# A three-helix minibinder against biotin carboxyl carrier protein

We start with an 86-residue minibinder whose three helices rest against the biotin carboxyl carrier protein of acetyl-CoA carboxylase from Alphaproteobacteria.

Target sequence: MSENIIQKELIKQLADLLKENNLSEIEWSKGDLKIKVGKNNIFNTTSYSPSENFSNEEPLQKNSVNKDKNLDKYNTITSPMVGTAYLAPEPGGKKFVEVGDSISEGQQLLIIEAMKTMNPIVSNKNGKIVEILVKDGSPVEFDEPLVIVE

Starting binder: SNLSEEEVREYMQELFENLRQLRNMLSEMGEGEFFTPEQRKRFWRIWKRAWLLLLALRDYMEPEDFEMIRQILIMYREEAAKFSPQ

Computed backbone of the complex, before any changes:
């Protein structure tokens, strides 16, 4: 019963999100339910007149005291510098880590190249790789999330 | 990971609100503009939290829905790179 309500709300929000990102028409199926989401080709004079302006809906008191306890098991490792991320010690070489790997504190996860210097990024705890958030050879910014560990 | 129905609903609401905020931040950027340090910090904070919410919800959505939201987050990171200074 409640699972049906949650699924209907999710489908609606996914459809709205696809429209907001100007994505092309996409056929989407979920179990035995099929939904086709696409842009309307009719050209109204105002596509997005509602406004913008006031994000007054953001409540100042976002109460999340008990909400965060299910997220506390995750640790996100961020970049300490601007540079280029490399996931292997050499081009075409084996990656330092993969999703699902168990890792130890101090274990190298990737390299950030900055100003011709190779800067290893290591784990600050024992754990398991949940996600690798950057692509090999891609630029990264200061504070950009690199890896999620649990 | 035993989320209550209320926690699932609240996490879903926050996840989609964060996705909307990320999209809004990207759509507000003009050609040739860069994020200020404060905007960049806010973007990564919201993006990171959206990832954690998605991971916590993994067992409460279909794999196709999970992967779709994951790809949207990846696309938002790629778009944000356009607003990073050299």
């Amino acid at each position: 019963m409640s699972e049906n309500i949650i699924q209907k709300e999710l489908i609606k929000q996914l459809a709205d999100l696809l429209k907001e990102n100007n994505l092309s028409e996409i056929e989407w199926s979920k179990g035995d339910l099929k939904i086709k989401v696409g842009k309307n080709n009719i050209f109204n004079t105002t596509s997005y007149s509602p406004s913008e302006n006031f994000s007054n809906e953001e409540p100042l008191q976002k109460n999340s005291v008990n909400k965060d306890k299910n997220l506390d098991k995750y640790n996100t490792i961020t970049s300490p510098m601007v540079g280029t991320a490399y996931l292997a010690p050499e081009p075409g070489g084996k990656k330092f880590v993969e999703v699902g790997d168990s890792i130890s504190e101090g274990q190298q996860l990737l390299i950030i190249e900055a100003m011709k210097t190779m800067n290893p990024i290591v784990s600050n705890k024992n754990g398991k790789i949940v996600e690798i958030l950057v692509k090999d050879g891609s630029p990264v910014e200061f504070d950009e999330p690199l890896v999620i560990v649990e | 990971s035993n989320l209550s129905e209320e926690e699932v609903r609240e996490y879903m609401q926050e996840l989609f609100e964060n996705l909307r905020q990320l999209r809004n931040m990207l759509s507000e950027m003009g050609e040739g503009e860069f994020f200020t340090p404060e905007q960049r910090k806010r973007f990564w904070r919201i993006w990171k939290r959206a990832w954690l919410l998605l991971l916590a919800l993994r067992d409460y959505m279909e794999p196709e829905d999970f992967e779709m939201i994951r790809q949207i987050l990846i696309m938002y990171r790629e778009e944000a790179a356009k607003f990073s200074p050299q």

The binder's first helix meets the target's early helix, around L10 to L17, and the stretch from K67 to L71. Its second lays large nonpolar side chains across the target's Y74, L133, P145 and I148. Its third reaches the target's L14 and forms salt bridges with E131 and E144.

Every structure and binding outcome here is computed, and none has been measured. Each variant is built on the incumbent, the best design so far, and compared with it.

1. Are F16M, R49M and A81M tolerated without loss of predicted affinity? Yes, and it even improves. The binder's M81 reaches the target's P139 and E141, where alanine had no steady contact. Flexible M16 keeps only the target's L14 from the ring's broader patch, and M49 gives up a salt bridge to the target's D68. The added reach at 81 may be what helps, though the binder also resettles and no mutation is tested alone. This variant becomes the incumbent.

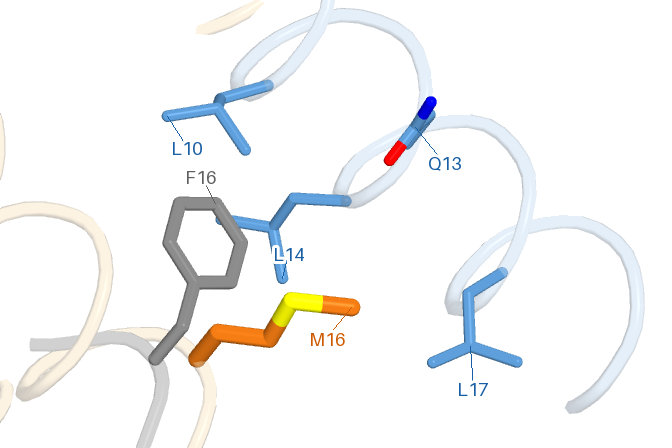
F16M beside the target's L10, Q13, L14 and L17, with the old side chain gray, the new one orange and target residues blue. Only one of the repeated predictions is pictured each time, with dashes for its possible hydrogen bonds; the text goes by what most predictions agree on, which may be fewer bonds.

2. What is the predicted binding outcome of K48E, M49R and W51H? A large reduction. Histidine keeps the tryptophan's target neighbors, E131, L133 and I148, but offers them less nonpolar surface. The binder's E48 hydrogen-bonds to the target's T76 while reversing a charge near an acidic surface. Either change could outweigh the restored salt bridge from R49 to the target's D68.

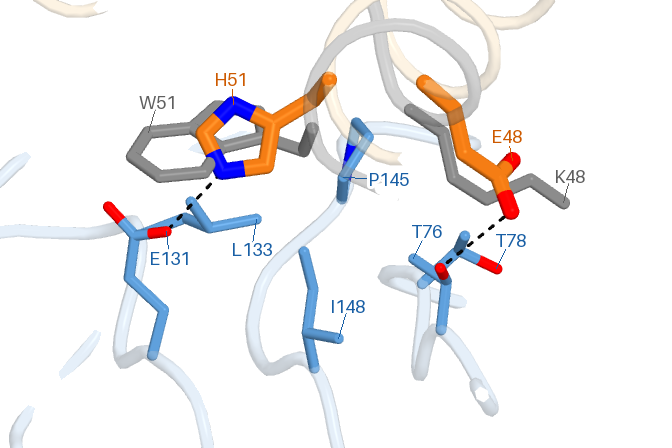
W51H and K48E among the target's T76, E131, L133, P145 and I148.

3. Do E5M, K48Q and W51I do anything to predicted binding? Yes, they weaken it greatly. The binder's M5 finds the target's E3 and Q7, but I51 retains only I148, suggesting that a small hydrophobic group cannot cover for the broad indole. Q48 bonds to the target's T76 without lysine's charge. Positions 48 and 51 have again changed together, so we cannot separate their costs.

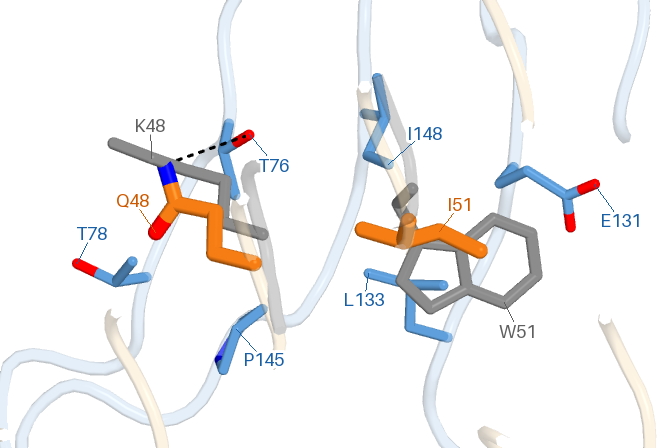
W51I and K48Q with the target's T76, E131, L133, P145 and I148.

4. Do L3M, W47Y and M49R make this a weaker binder in the model? No, a stronger one. The binder's R49 regains its salt bridge with the target's D68, M3 stays against N70, and Y47 keeps P145 while releasing L133. The charge pair is a plausible contributor, although it also appeared in variant 2 and could not rescue that design. All three mutations pass into the new incumbent.

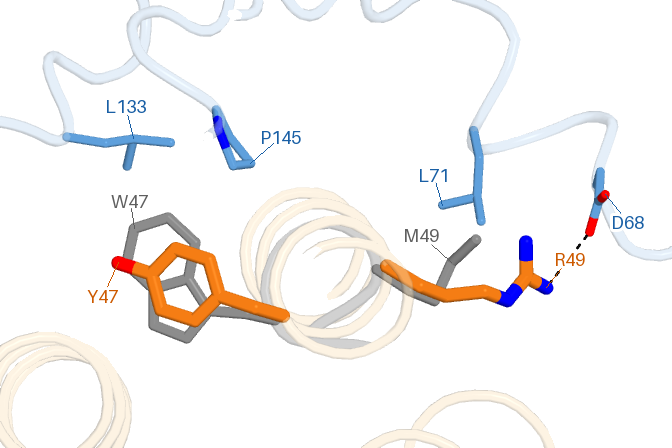
W47Y and M49R near the target's D68, L71, L133 and P145.

5. Does the R40E, Y47F, D65P variant lose predicted affinity? Yes, it does. The binder's E40 puts a negative charge next to the target's E141, and the binder's W44 loses its hydrogen bond to that same glutamate. Repulsion is a reasonable suspect. F47 still rests on the target's P145, and P65 gains a contact with L10, so the incumbent stands despite that added touch.

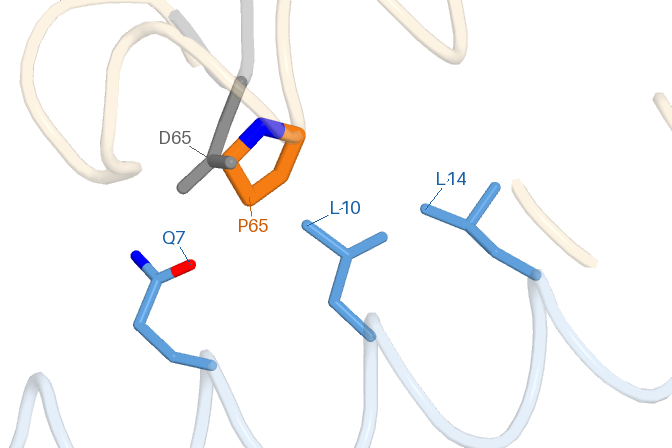
D65P alongside the target's Q7, L10 and L14.

6. Is the M16N, D65I, R77F variant predicted to strengthen or weaken binding? To weaken it sharply. The binder's R77 made a salt bridge with the target's E144 and a hydrogen bond to the backbone of P139. Phenylalanine lies against V134 and E144 but can make neither bond. Polar N16 also leaves the target's L14 and L17. New contacts from I65 to the target's L10 and I11 apparently cannot compensate.

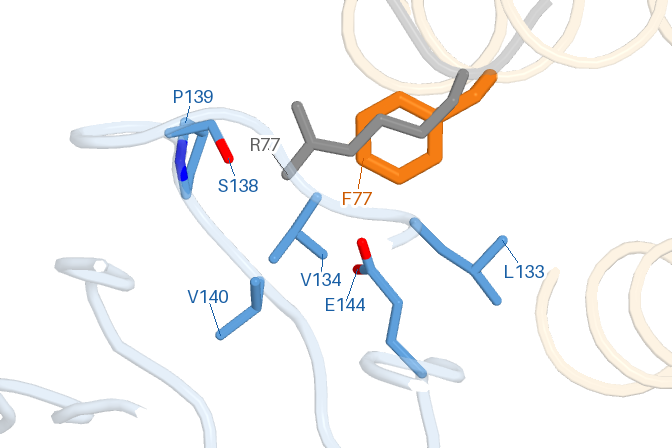
R77F with the target's V134, S138, P139 and E144.

7. Are R23Y, Y60E and E62K tolerated without loss of predicted affinity? Yes, with affinity about unchanged. The binder's R23 had leaned on the target's N21, and E62 had grazed Q7, while Y60 had no steady partner. None of the replacements holds a contact, which suggests that these positions contribute little. With no gain, the incumbent stays.

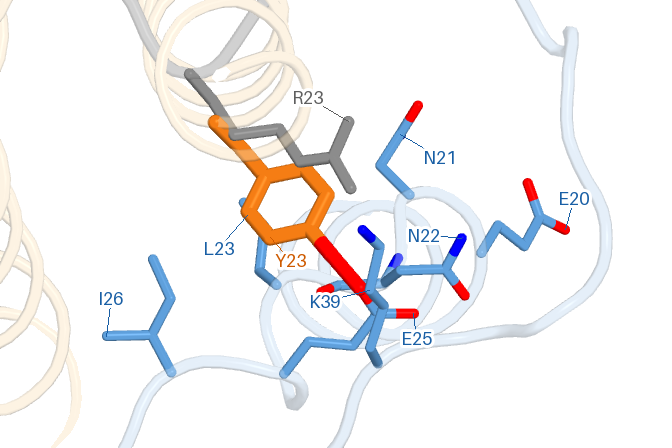
R23Y near the target's E20, N21 and N22.

8. What do M3R, K48I and R77Q do to modelled binding? They reduce it greatly. The binder's Q77 still hydrogen-bonds to the target's E144, but loses both the salt bridge and the bond to P139. I48 keeps the target's T76 and P145, while R3 leaves N70. With contacts at 48 preserved, the loss of positive charge there and at 77 is a plausible explanation, though unproven.

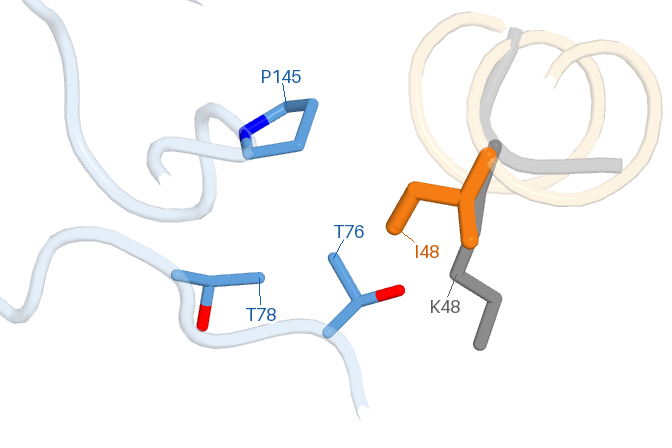
K48I beside the target's T76, T78 and P145.

9. Do R9K, Y76D and M81Q change predicted binding at all? Not really. The binder's Q81 stays against the target's P139 and adds hydrogen bonds to its backbone and to E144, so a polar side chain seems workable here. D76 drops tyrosine's hydrogen bond to the target's N21, and K9 only brushes K36 and V37. Gains and losses may cancel, and nothing is carried forward.

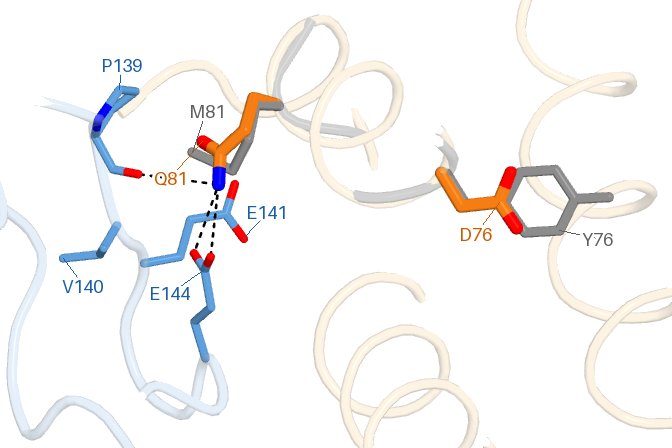
M81Q and Y76D, with the old binder overlaid on the new pose and the target's P139, V140, E141 and E144 drawn.

10. Do M68A, Q71A and F83H make this a weaker binder in the model? No, binding holds about level. The binder's M68 had only light contact with the target's L14, W28 and I35, and alanine lets it go. Positions 71 and 83 have no steady partner before or after. These side chains appear dispensable, but the incumbent is unchanged.

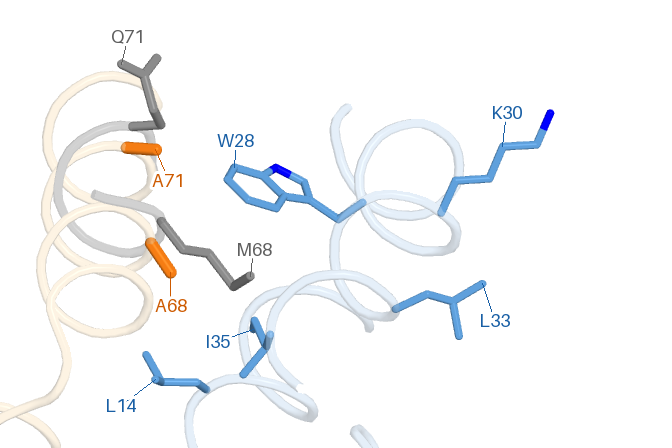
M68A and Q71A near the target's L14, W28 and I35.

11. Does the R23Q, Y60F, M68L variant lose predicted affinity? No, it is roughly preserved. The binder's L68 settles against the target's L14 and L18, Q23 trades N21 for a faint touch on F43, and F60 stays clear. Neither trimming position 68 nor improving its fit has brought a net change, so it seems a minor part of the interface. We keep the incumbent.

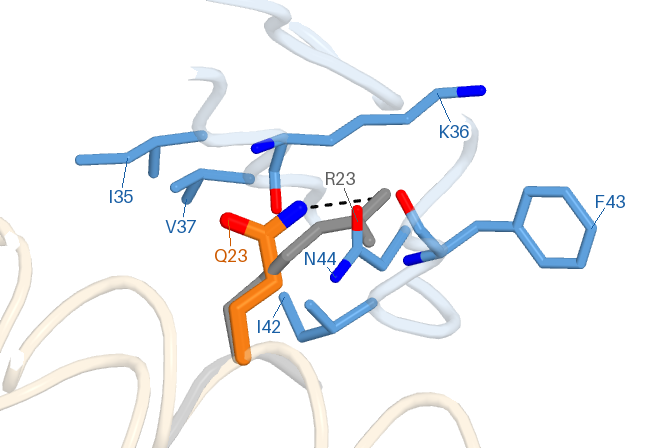
R23Q with the target's I35, V37 and F43, the old binder laid over the new pose.

12. Are M12I, R40E and L55F predicted to strengthen or weaken binding? To weaken it greatly. The binder's E40 again crowds the target's E141, which now loses hydrogen bonds from both W44 and S84 of the binder. F55 keeps leucine's partners and adds the target's E131, but its bulk may be what displaces the binder's L52 from I148. I12 moves from the target's L10 to W28 and V37.

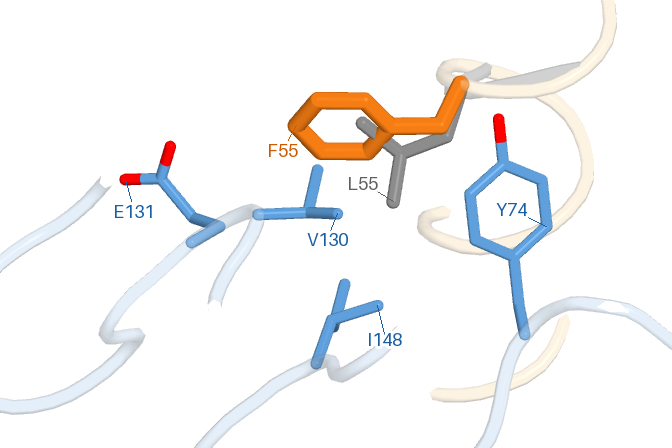
L55F among the target's Y74, V130, E131 and I148, with the old binder superposed on the new pose.

13. Are M16L, L52F and A56S tolerated without loss of predicted affinity? No, affinity falls. The binder's L52 fitted among the target's L71, Y74 and I148, whereas phenylalanine keeps Y74 and turns toward D72, perhaps because the ring is too large for the space. L16 keeps the target's L17 but loses L14, and S56 only skims Y74. The binder's Y11 also loses part of its grip on K67 and N70.

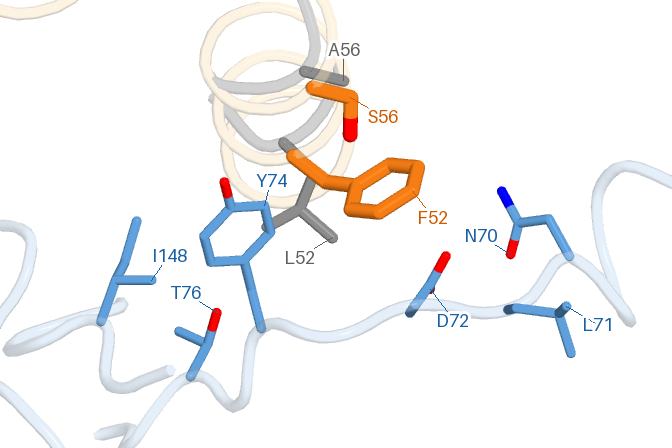
L52F and A56S beside the target's L71, D72, Y74 and I148.

14. What is the predicted binding outcome of M12I, Y47R and Q71M? A reduction. The binder's R47 gives up the ring's contact with the target's P145 and only grazes L133. Aromatic rings sit well against proline, so this may matter. I12 again leaves the target's L10, this time for I11, while M71 finds no partner.

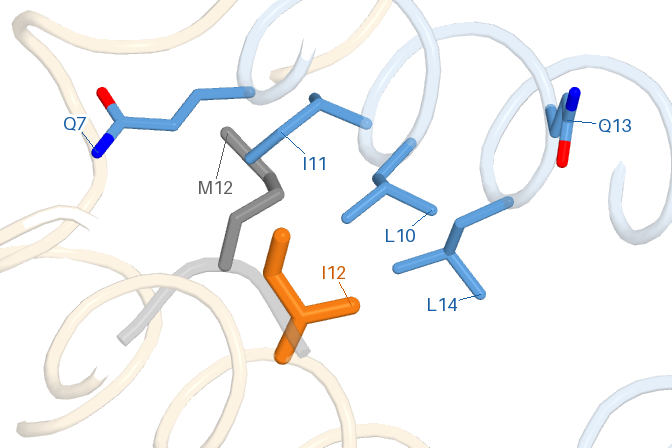
M12I near the target's L10, I11 and L14.

15. Do R9L, E67M and M75I do anything to modelled binding? Not really, the set is neutral. The binder's positions 9 and 67 have no steady target contact before or after, and I75 picks up the target's L23 without evident benefit. Extra hydrophobic character at these margins seems to buy little, and the incumbent remains.

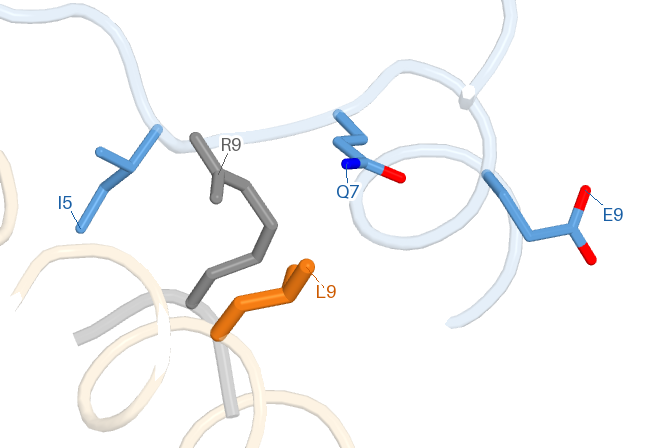
R9L with the target's I5, Q7 and E9.

16. Do N24Q, K48R and D65E make this a weaker binder in the model? No, binding is essentially unchanged. The binder's E65 reaches the target's L10, and Q24 stays free. R48 hydrogen-bonds to the target's T76 and leaves P145, just as E48 and Q48 did. Of the replacements at 48, only this one stays positive and only this one avoids a large drop, which points toward charge, although the others had different companions. The incumbent stays.

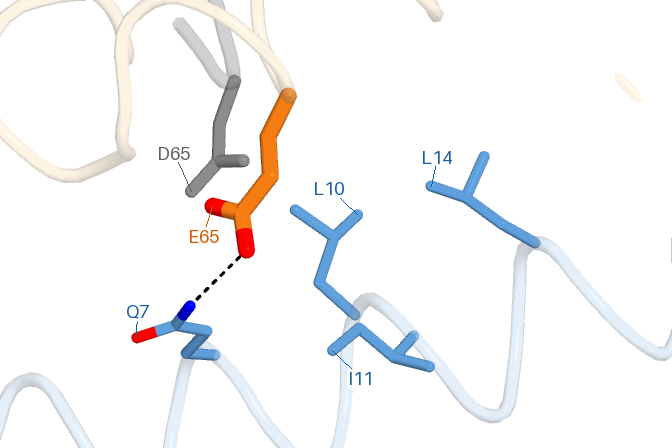
D65E beside the target's Q7, L10, I11 and L14.

17. Does the Y11L, Y47H, E62W variant lose predicted affinity? Yes. The binder's Y11 hydrogen-bonded to the target's K67 and N70 and lay against L71, while leucine merely touches K67. H47 has only a slight hold on the target's P145. W62 builds new contacts with the target's E27, S29 and K34, but these apparently do not replace what the tyrosines supplied.

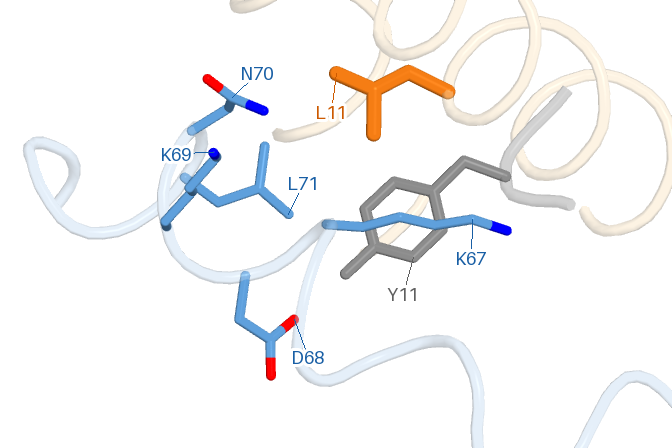
Y11L against the target's stretch from K67 to L71.

18. Are L19A, R40D and L53F predicted to strengthen or weaken binding? To weaken it greatly, and the model cannot place the binder with confidence, so there are no new contacts to read. In the incumbent, L19 rests on the target's L17, L53 rests on L71, and R40 lies near E141. Lost hydrophobic surface, crowding and charge repulsion are all possible causes.

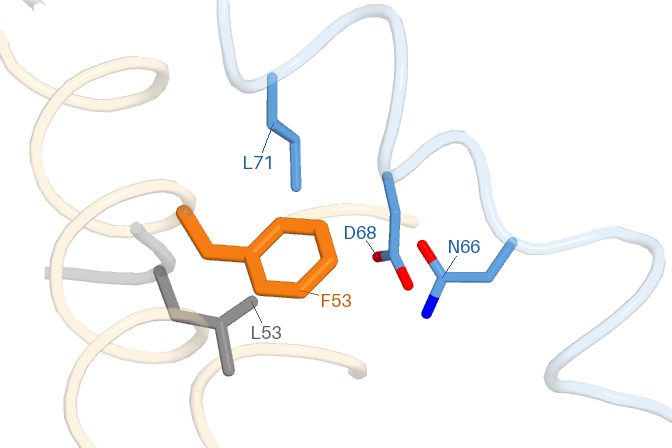
L53F near the target's N66, D68 and L71.

The best design overall is variant 4. It differs from the start by L3M, F16M, W47Y and A81M, with R49 restored, and it is predicted to bind far better, through a confidently modelled interface.

Final binder: SNMSEEEVREYMQELMENLRQLRNMLSEMGEGEFFTPEQRKRFWRIYKRAWLLLLALRDYMEPEDFEMIRQILIMYREEAMKFSPQ

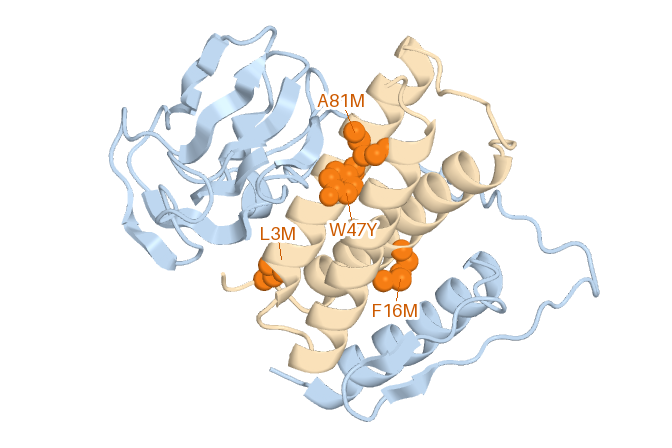
The whole final complex, with the target pale blue, the binder pale orange and side chains that differ from the start as orange spheres.

What, then, does this target want? Because mutations came in groups, each preference is an inference. The predictions favor a nonpolar center on the binder's second helix: broad W51 over the target's L133 and I148, leucines at 52 and 55 against Y74 and I148, and tyrosine at 47 on P145. On the first helix, they favor Y11 bonding to the target's K67 and N70, with methionines at 12 and 16 against its leucine-rich helix.

Around that center, they favor positive charge: the binder's R77 toward the target's E144, R49 toward D68, and lysine or arginine at 48. Methionine or glutamine at 81 can reach the target's P139, and the binder's W44 and S84 supply hydrogen bonds to E141.

The predictions disfavor an acid at binder position 40, a smaller side chain at 51, uncharged replacements at 48 or 77, and phenylalanine in place of the second helix's leucines. Binder positions 9, 23, 60 and 68 appear to leave room for choice.